Mutating a minibinder against a Phytophthora parasitica RxLR effector

The target, an RxLR effector protein or possibly one domain of it: MLNLKRTRAKMIENPLFRIWYNYGLYFNRMNLKTKWDPIVELTQVYGGDKQLASMLVAVMKTPSTEIVATKLQSWQVSLWLTRRMKLAKVHSLLGVEGTMADDVSQFLYKQYVAAYEKYIGPSTG

The starting binder, of 91 residues: SLRELREEREKKFKKFNKRLDKILARIDEIEEKAKAKGSKNSETIEFYLRIARRLISFMSSAGETNFDEEIEKFIEQFERALEELVEEYLA

Predicted starting complex, target first:
Amino acid sequence: MLNLKRTRAKMIENPLFRIWYNYGLYFNRMNLKTKWDPIVELTQVYGGDKQLASMLVAVMKTPSTEIVATKLQSWQVSLWLTRRMKLAKVHSLLGVEGTMADDVSQFLYKQYVAAYEKYIGPSTG
Amino acid sequence: SLRELREEREKKFKKFNKRLDKILARIDEIEEKAKAKGSKNSETIEFYLRIARRLISFMSSAGETNFDEEIEKFIEQFERALEELVEEYLA
């Protein structure tokens, strides 16, 4: 169980993932109308928004994957923001409940709230 | 001529699809090897092969509009990455 979870958390270091990631960037560059979203496909591979978010949070803590994980996570948050995903839903997806105040999930949630207020407007709650 | 250009494009696209079919067949072989070996890595291999199948689907759905030398480089890297997977987890 732990080895499989750690392997999936390190998947973004795998050459197959890197090829898929780089091909997606290439495809989007050659097609000015970006029809295919790499984050949408990754969400399906991992089995949902929560599963992908959990993996990205975990791999951000590892130096070898931090940069790529942070970039993918920003794309995921960007997609959530584009879809006007409610704050309560993002709170759940990031697994904030029950974490310590200095947990990276708390930081990520605060970032989403700030972006939401800036680009969408104050939450009406 | 326009006919000659279209025929050359169709030939390259057929070659591209044939190569994707070979990669898919190789993925199937690796999956069978992982199951037969019964190693603790089989779930890990199956996870990575799921990613590989998604990449095939993506490349197939891109169609022939962007088929060029860069695509061939991605295909070569893909084939190499599958063999590295075998070496790392099934050797």

The site is a largely helical surface where the target presents Leu16, Ile19, Trp20, Tyr23, Tyr26, Phe27 and Trp36, with Arg8 and Glu41 adding charge. The binder meets it with helix 2, helix 3 and the loop between them. All structures and binding effects described here are computed rather than measured. Each trial mutates the parent sequence, meaning the best design so far, and is compared with it.

Trial 1 combines Leu55Ile in helix 2 with Phe78Trp in helix 3. Leu55 rests against target Ile19 and Trp20, and Phe78 against Leu16. The pair is predicted to be deleterious, and no reliable binding arrangement emerges. Either isoleucine's branching near the backbone or tryptophan's bulk could spoil the fit.

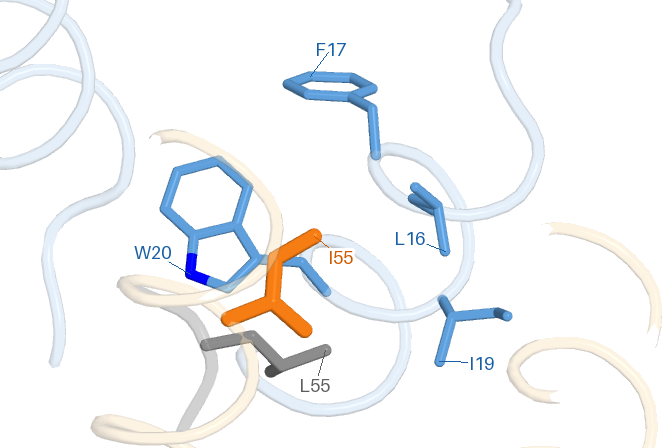
Leu55Ile beside target Leu16, Phe17, Ile19 and Trp20, with the old side chain gray, the new one orange and the target's residues blue. Each close-up shows one of several predicted models, with close polar atoms joined by dashes; the text follows the consensus of the predictions, so the two can differ.

Trial 2 makes Asp68Glu and Phe78Tyr. Asp68, in the loop, hydrogen-bonds to target Tyr26, while Phe78 covers Leu16. This variant is inferior by the score, and its placement is uncertain. A longer acid may miss the hydrogen bond, or the added hydroxyl may suit greasy surroundings poorly.

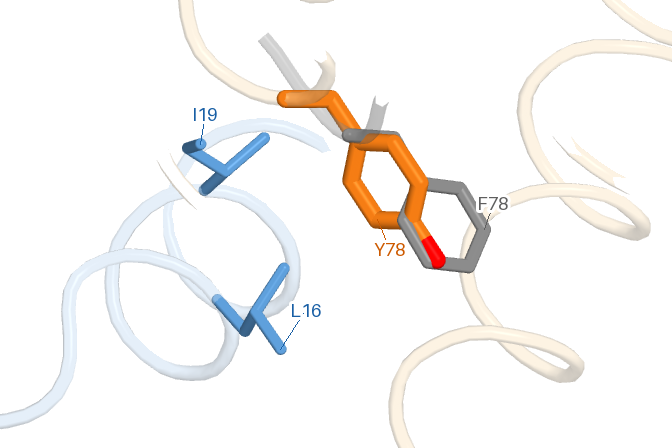
Phe78Tyr with target Leu16 and Ile19.

Trial 3 tests Ala81Val in helix 3, where alanine sits against target Pro15 and Leu16. The mutation is expected to reduce affinity. The model finds no dependable pose, perhaps because this close approach leaves no room for a branched side chain.

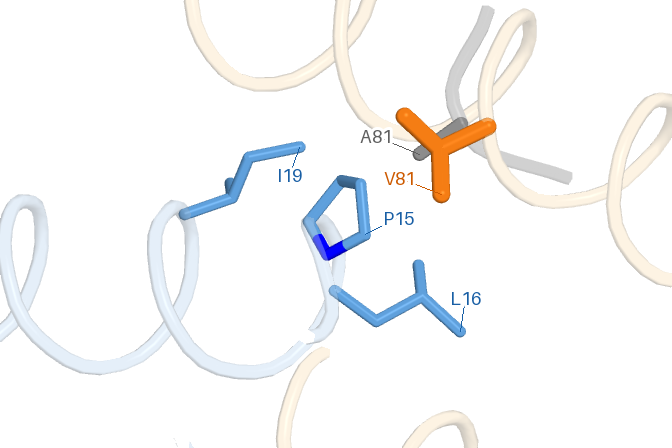
Ala81Val with target Pro15, Leu16 and Ile19.

Trial 4 joins Phe58Leu in helix 2 to Gln77Met in helix 3. Phe58 contacts target Tyr23, Gly24, Phe27 and Trp36, and Gln77 lies on Ile19. Together they are predicted to be beneficial, and both enter the parent sequence. Leu58 keeps the aromatic partners, and Met77 offers Ile19 a nonpolar neighbor. Binder Ile51 moves from target Met11 to Phe17 and Trp20. Target Arg8 gains a salt bridge with binder Glu43 and is no longer near the like-charged binder Arg50. Better packing and electrostatics may both contribute, but neither mutation can be credited alone.

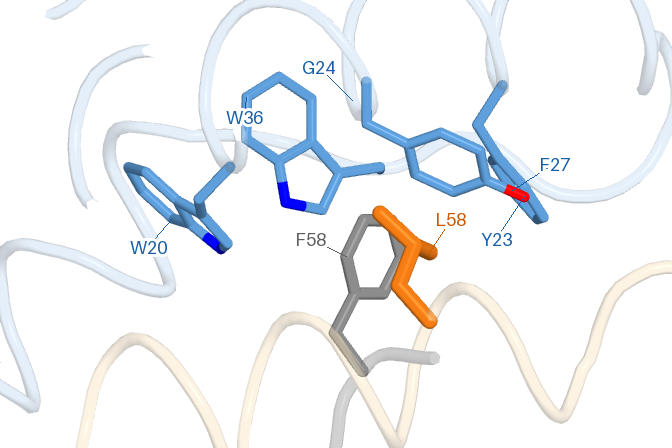
Phe58Leu among target Trp20, Tyr23, Gly24, Phe27 and Trp36.

Trial 5 introduces Ser61Lys in helix 2, where serine only grazes target Phe27. The change is predicted to be neutral and is not kept. Lys61 does lean on Phe27, and binder Phe47 reaches target Phe17, but added contacts need not bring a net gain.

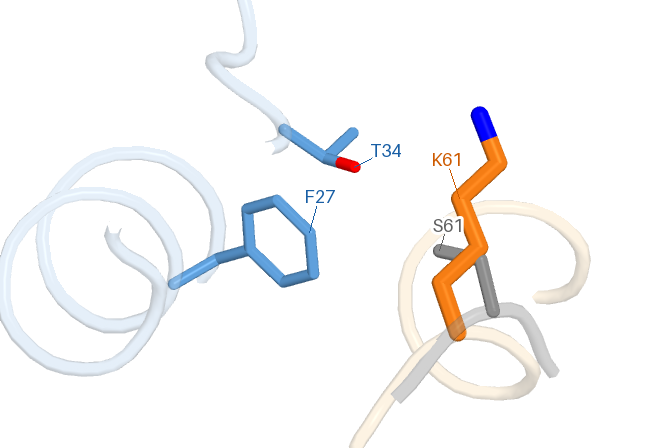
Ser61Lys with target Phe27 and Thr34.

Trial 6 pairs Ile51Thr with Leu58Gln. In helix 2, Ile51 touches target Phe17 and Trp20, and Leu58 touches Tyr23, Phe27 and Trp36. The pair is predicted to be very harmful. No convincing complex forms in the model, plausibly because polar groups give up water here and find mostly hydrophobic partners.

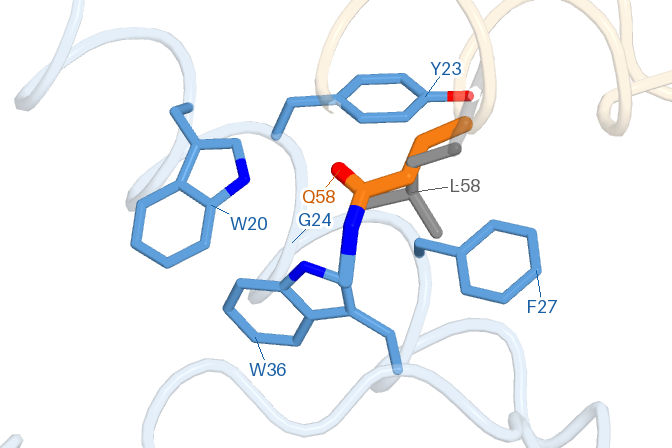
Leu58Gln among target Trp20, Tyr23, Phe27 and Trp36.

Trial 7 makes Ala62Gly in the loop, where alanine now just brushes target Tyr23. The result is far superior by the score, and Gly62 joins the parent sequence. Glycine itself makes no lasting target contact. Instead, binder Thr44 hydrogen-bonds to target Ser64 and touches Thr65, while binder Phe47 leaves Met11 and Val45 and reaches Val59. The salt bridge to target Arg8 disappears. Glycine's backbone freedom may let the binder settle differently, although the contacts do not establish this.

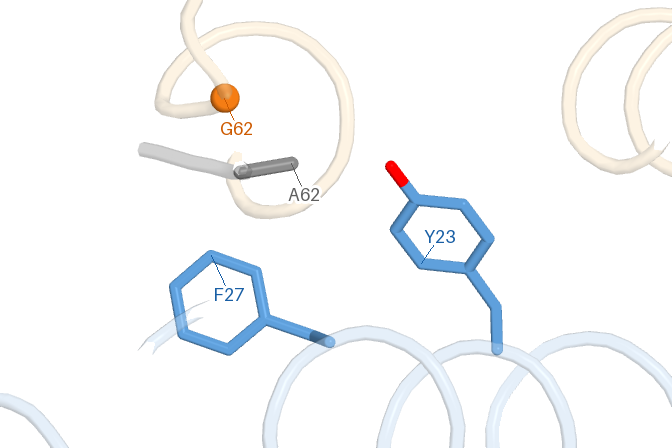
Ala62Gly with target Tyr23 and Phe27.

Trial 8 combines Phe47His and Ile51Val in helix 2. Phe47 now nestles among target Met55, Val59, Thr65 and Val68, and Ile51 meets Phe17 and Trp20. These mutations are expected to reduce affinity sharply. His47 lies on Met11 instead, Val51 retains only Trp20, and the hydrogen bonds to target Ser64 vanish. Smaller or more polar residues probably fill this hydrophobic region poorly.

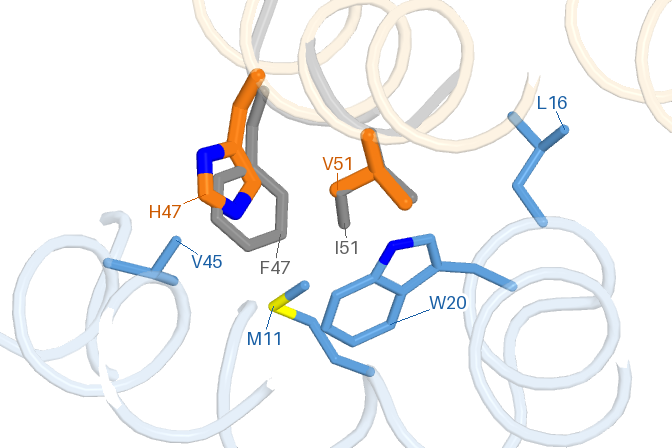
Phe47His and Ile51Val with target Met11, Leu16, Trp20 and Val45, the old binder superimposed on the new pose.

Trial 9 makes Arg54Lys and Leu58Glu. Arg54, in helix 2, lies along target Trp20 and Val45 and forms a salt bridge with Glu41, while Leu58 occupies the aromatic cluster. The variant is far inferior by the score and has no trustworthy pose. Burying an acid near target Glu41 is a plausible cause, but the lysine's effect cannot be separated.

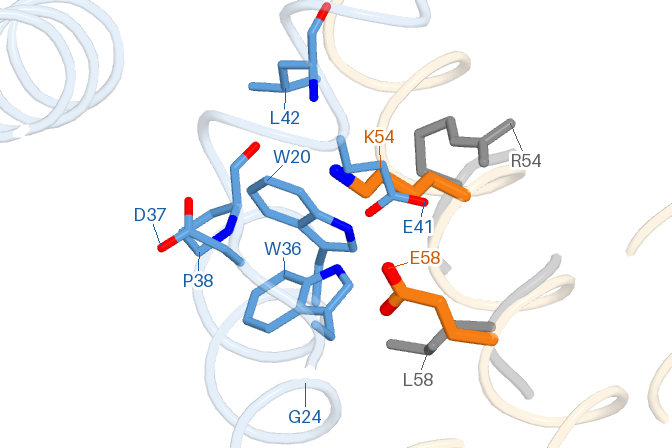
Arg54Lys and Leu58Glu laid onto the parent's pose, near target Trp20, Trp36, Asp37 and Glu41.

Trial 10 tests Phe78Met, replacing the ring that covers target Leu16. This is predicted to be strongly deleterious. Met78 makes only glancing contact with Leu16 and Ile19, and binder Phe47 loses target Val59 and Thr65. A flexible chain seems a poor substitute for the broad, rigid ring.

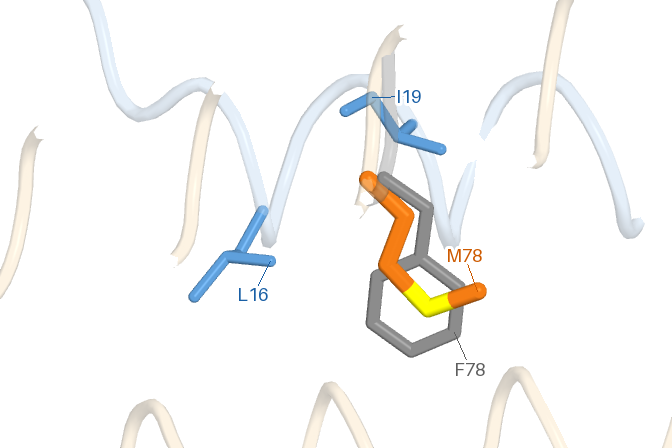
Phe78Met with target Leu16 and Ile19.

Trial 11 couples Leu58Phe with Leu82Val. Leu58 touches target Tyr23, Phe27 and Trp36, and Leu82, in helix 3, touches Leu16. A large reduction in affinity is expected. Phe58 regains Gly24, but Val82 scarcely reaches Leu16, and binder Thr44 leaves target Ser64 and Thr65. Either the larger ring or the shorter valine could unsettle the pose.

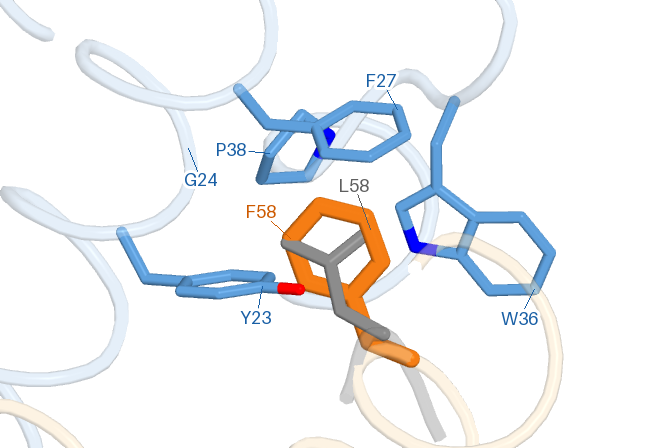
Leu58Phe among target Tyr23, Gly24, Phe27 and Trp36.

Trial 12 makes Leu55Met and Glu70Arg. Leu55 contacts target Ile19, Trp20 and Tyr23, and Glu70, in helix 3, lies against Tyr26. The combination is predicted to be very harmful. Both new residues keep those partners, but Arg70 brings positive charge close to target Arg29. Repulsion is a reasonable suspect, though methionine may share the blame.

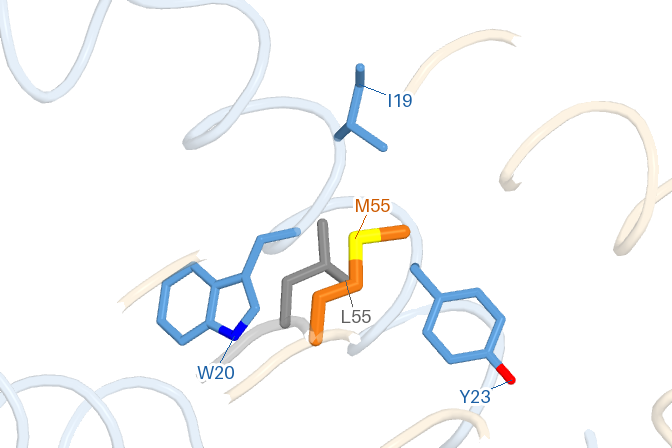
Leu55Met with target Ile19, Trp20 and Tyr23.

Trial 13 introduces Phe74Val in helix 3, where the ring spans target Asn22, Tyr23 and Tyr26. By the score, the mutant is far inferior. Val74 reaches only Tyr23, and binder Tyr48 loses its hold on target Ser64 and Thr65. Valine is probably too small to cover this patch.

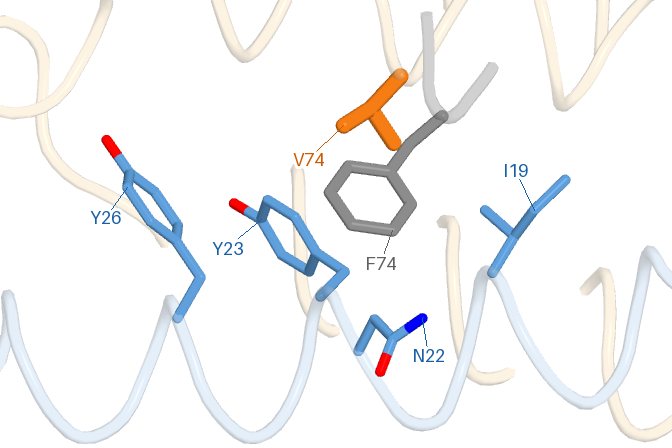
Phe74Val with target Ile19, Asn22, Tyr23 and Tyr26.

Trial 14 makes Leu58Ser alone, changing the residue set among target Tyr23, Phe27 and Trp36. It is predicted to be severely deleterious, with no well-defined complex. This single mutation supports the inference that the cluster needs a sizable nonpolar partner, consistent with the glutamine and glutamate variants.

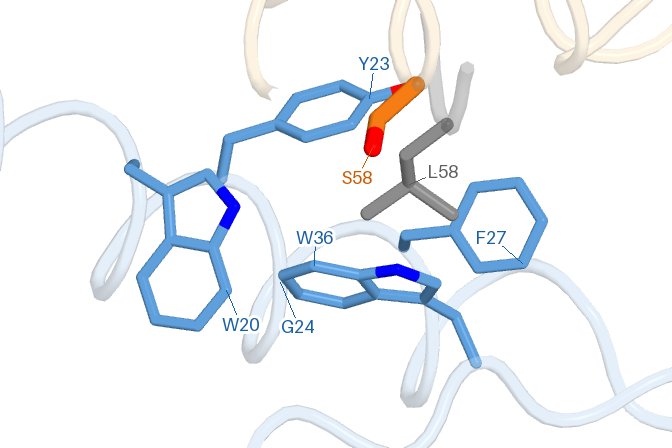
Leu58Ser among target Trp20, Tyr23, Phe27 and Trp36.

Trial 15 tests Met77Ile, at the residue resting on target Ile19. The mutation is expected to reduce affinity greatly. Ile77 still touches Ile19, so the local contacts do not explain the loss. Farther away, binder Thr44 leaves target Ser64 and Thr65, and binder Phe47 returns to Met11 and Val45.

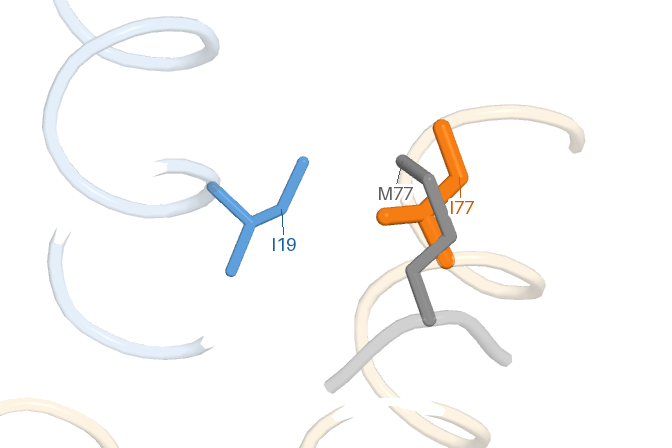
Met77Ile with target Ile19.

Trial 16 combines Thr44Glu and Ala81Gly. Thr44, in helix 2, hydrogen-bonds to target Ser64 and touches Thr65, while Ala81 meets Pro15 and Leu16. The pair is predicted to be highly deleterious. Glu44 lies against Thr7 and Met11 instead, and Gly81 hardly touches Leu16. The lost hydrogen bond may matter, as may glycine's weak packing and tendency to loosen helices.

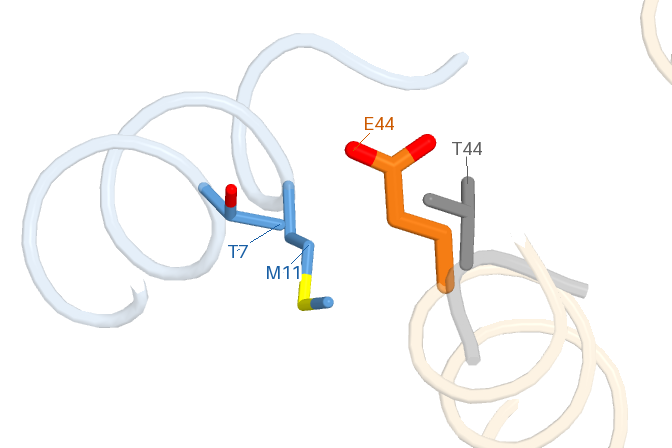
Thr44Glu with target Thr7 and Met11, the old binder superimposed on the new pose.

Trial 17 makes Tyr48Leu in helix 2. Tyr48 contacts target Asn14, Thr65 and Val68 and hydrogen-bonds to the Ser64 backbone. The mutation is predicted to be harmful. Leu48 touches Asn14 and Leu16, and binder Thr44 also lets go of target Ser64. Leucine has neither tyrosine's reach nor its hydroxyl, which likely help secure that loop.

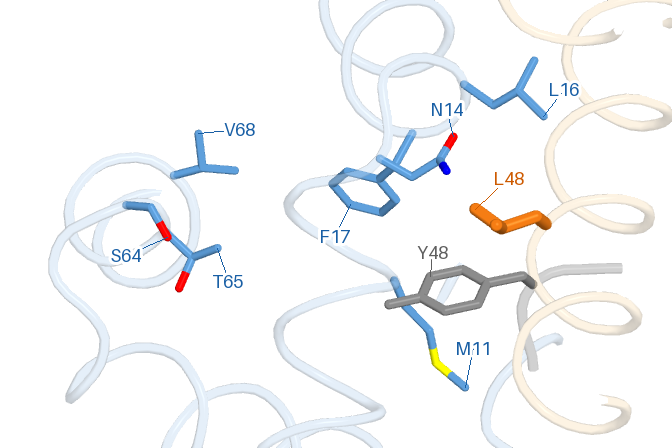
Tyr48Leu with target Asn14, Leu16, Ser64, Thr65 and Val68.

The best design is that of trial 7, carrying Phe58Leu, Ala62Gly and Gln77Met. It is far superior to the start by the score, and its interface is predicted with confidence.

The final sequence: SLRELREEREKKFKKFNKRLDKILARIDEIEEKAKAKGSKNSETIEFYLRIARRLISLMSSGGETNFDEEIEKFIEMFERALEELVEEYLA

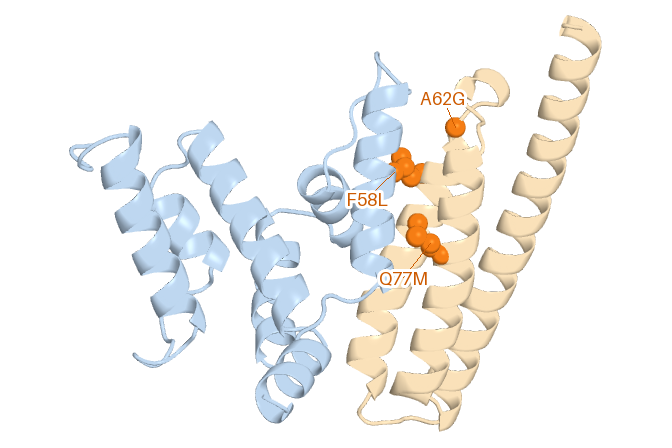
The final complex, with the target pale blue, the binder pale orange and side chains that differ from the start as orange spheres.

For this target, the predictions favor a closely fitted hydrophobic core. On the binder, that means Leu58 among target Tyr23, Phe27 and Trp36, Ile51 and Leu55 against Trp20, and Phe47 near Val59 and Val68. Along helix 3 they favor Phe74 across the target's tyrosines, Met77 on Ile19, and Phe78, a small Ala81 and Leu82 around Leu16. Support for positions 47, 51, 55 and 82 comes only from paired mutations.

Around that core, the favored design has glycine at binder position 62, Thr44 and Tyr48 hydrogen-bonding to target Ser64, Asp68 to target Tyr26, and Arg54 pairing with target Glu41. The predictions argue against polar residues at binder position 58, smaller side chains at 74 or 78, and branching near the backbone at 77 or 81. More tentatively, they discourage positive charge beside target Arg29.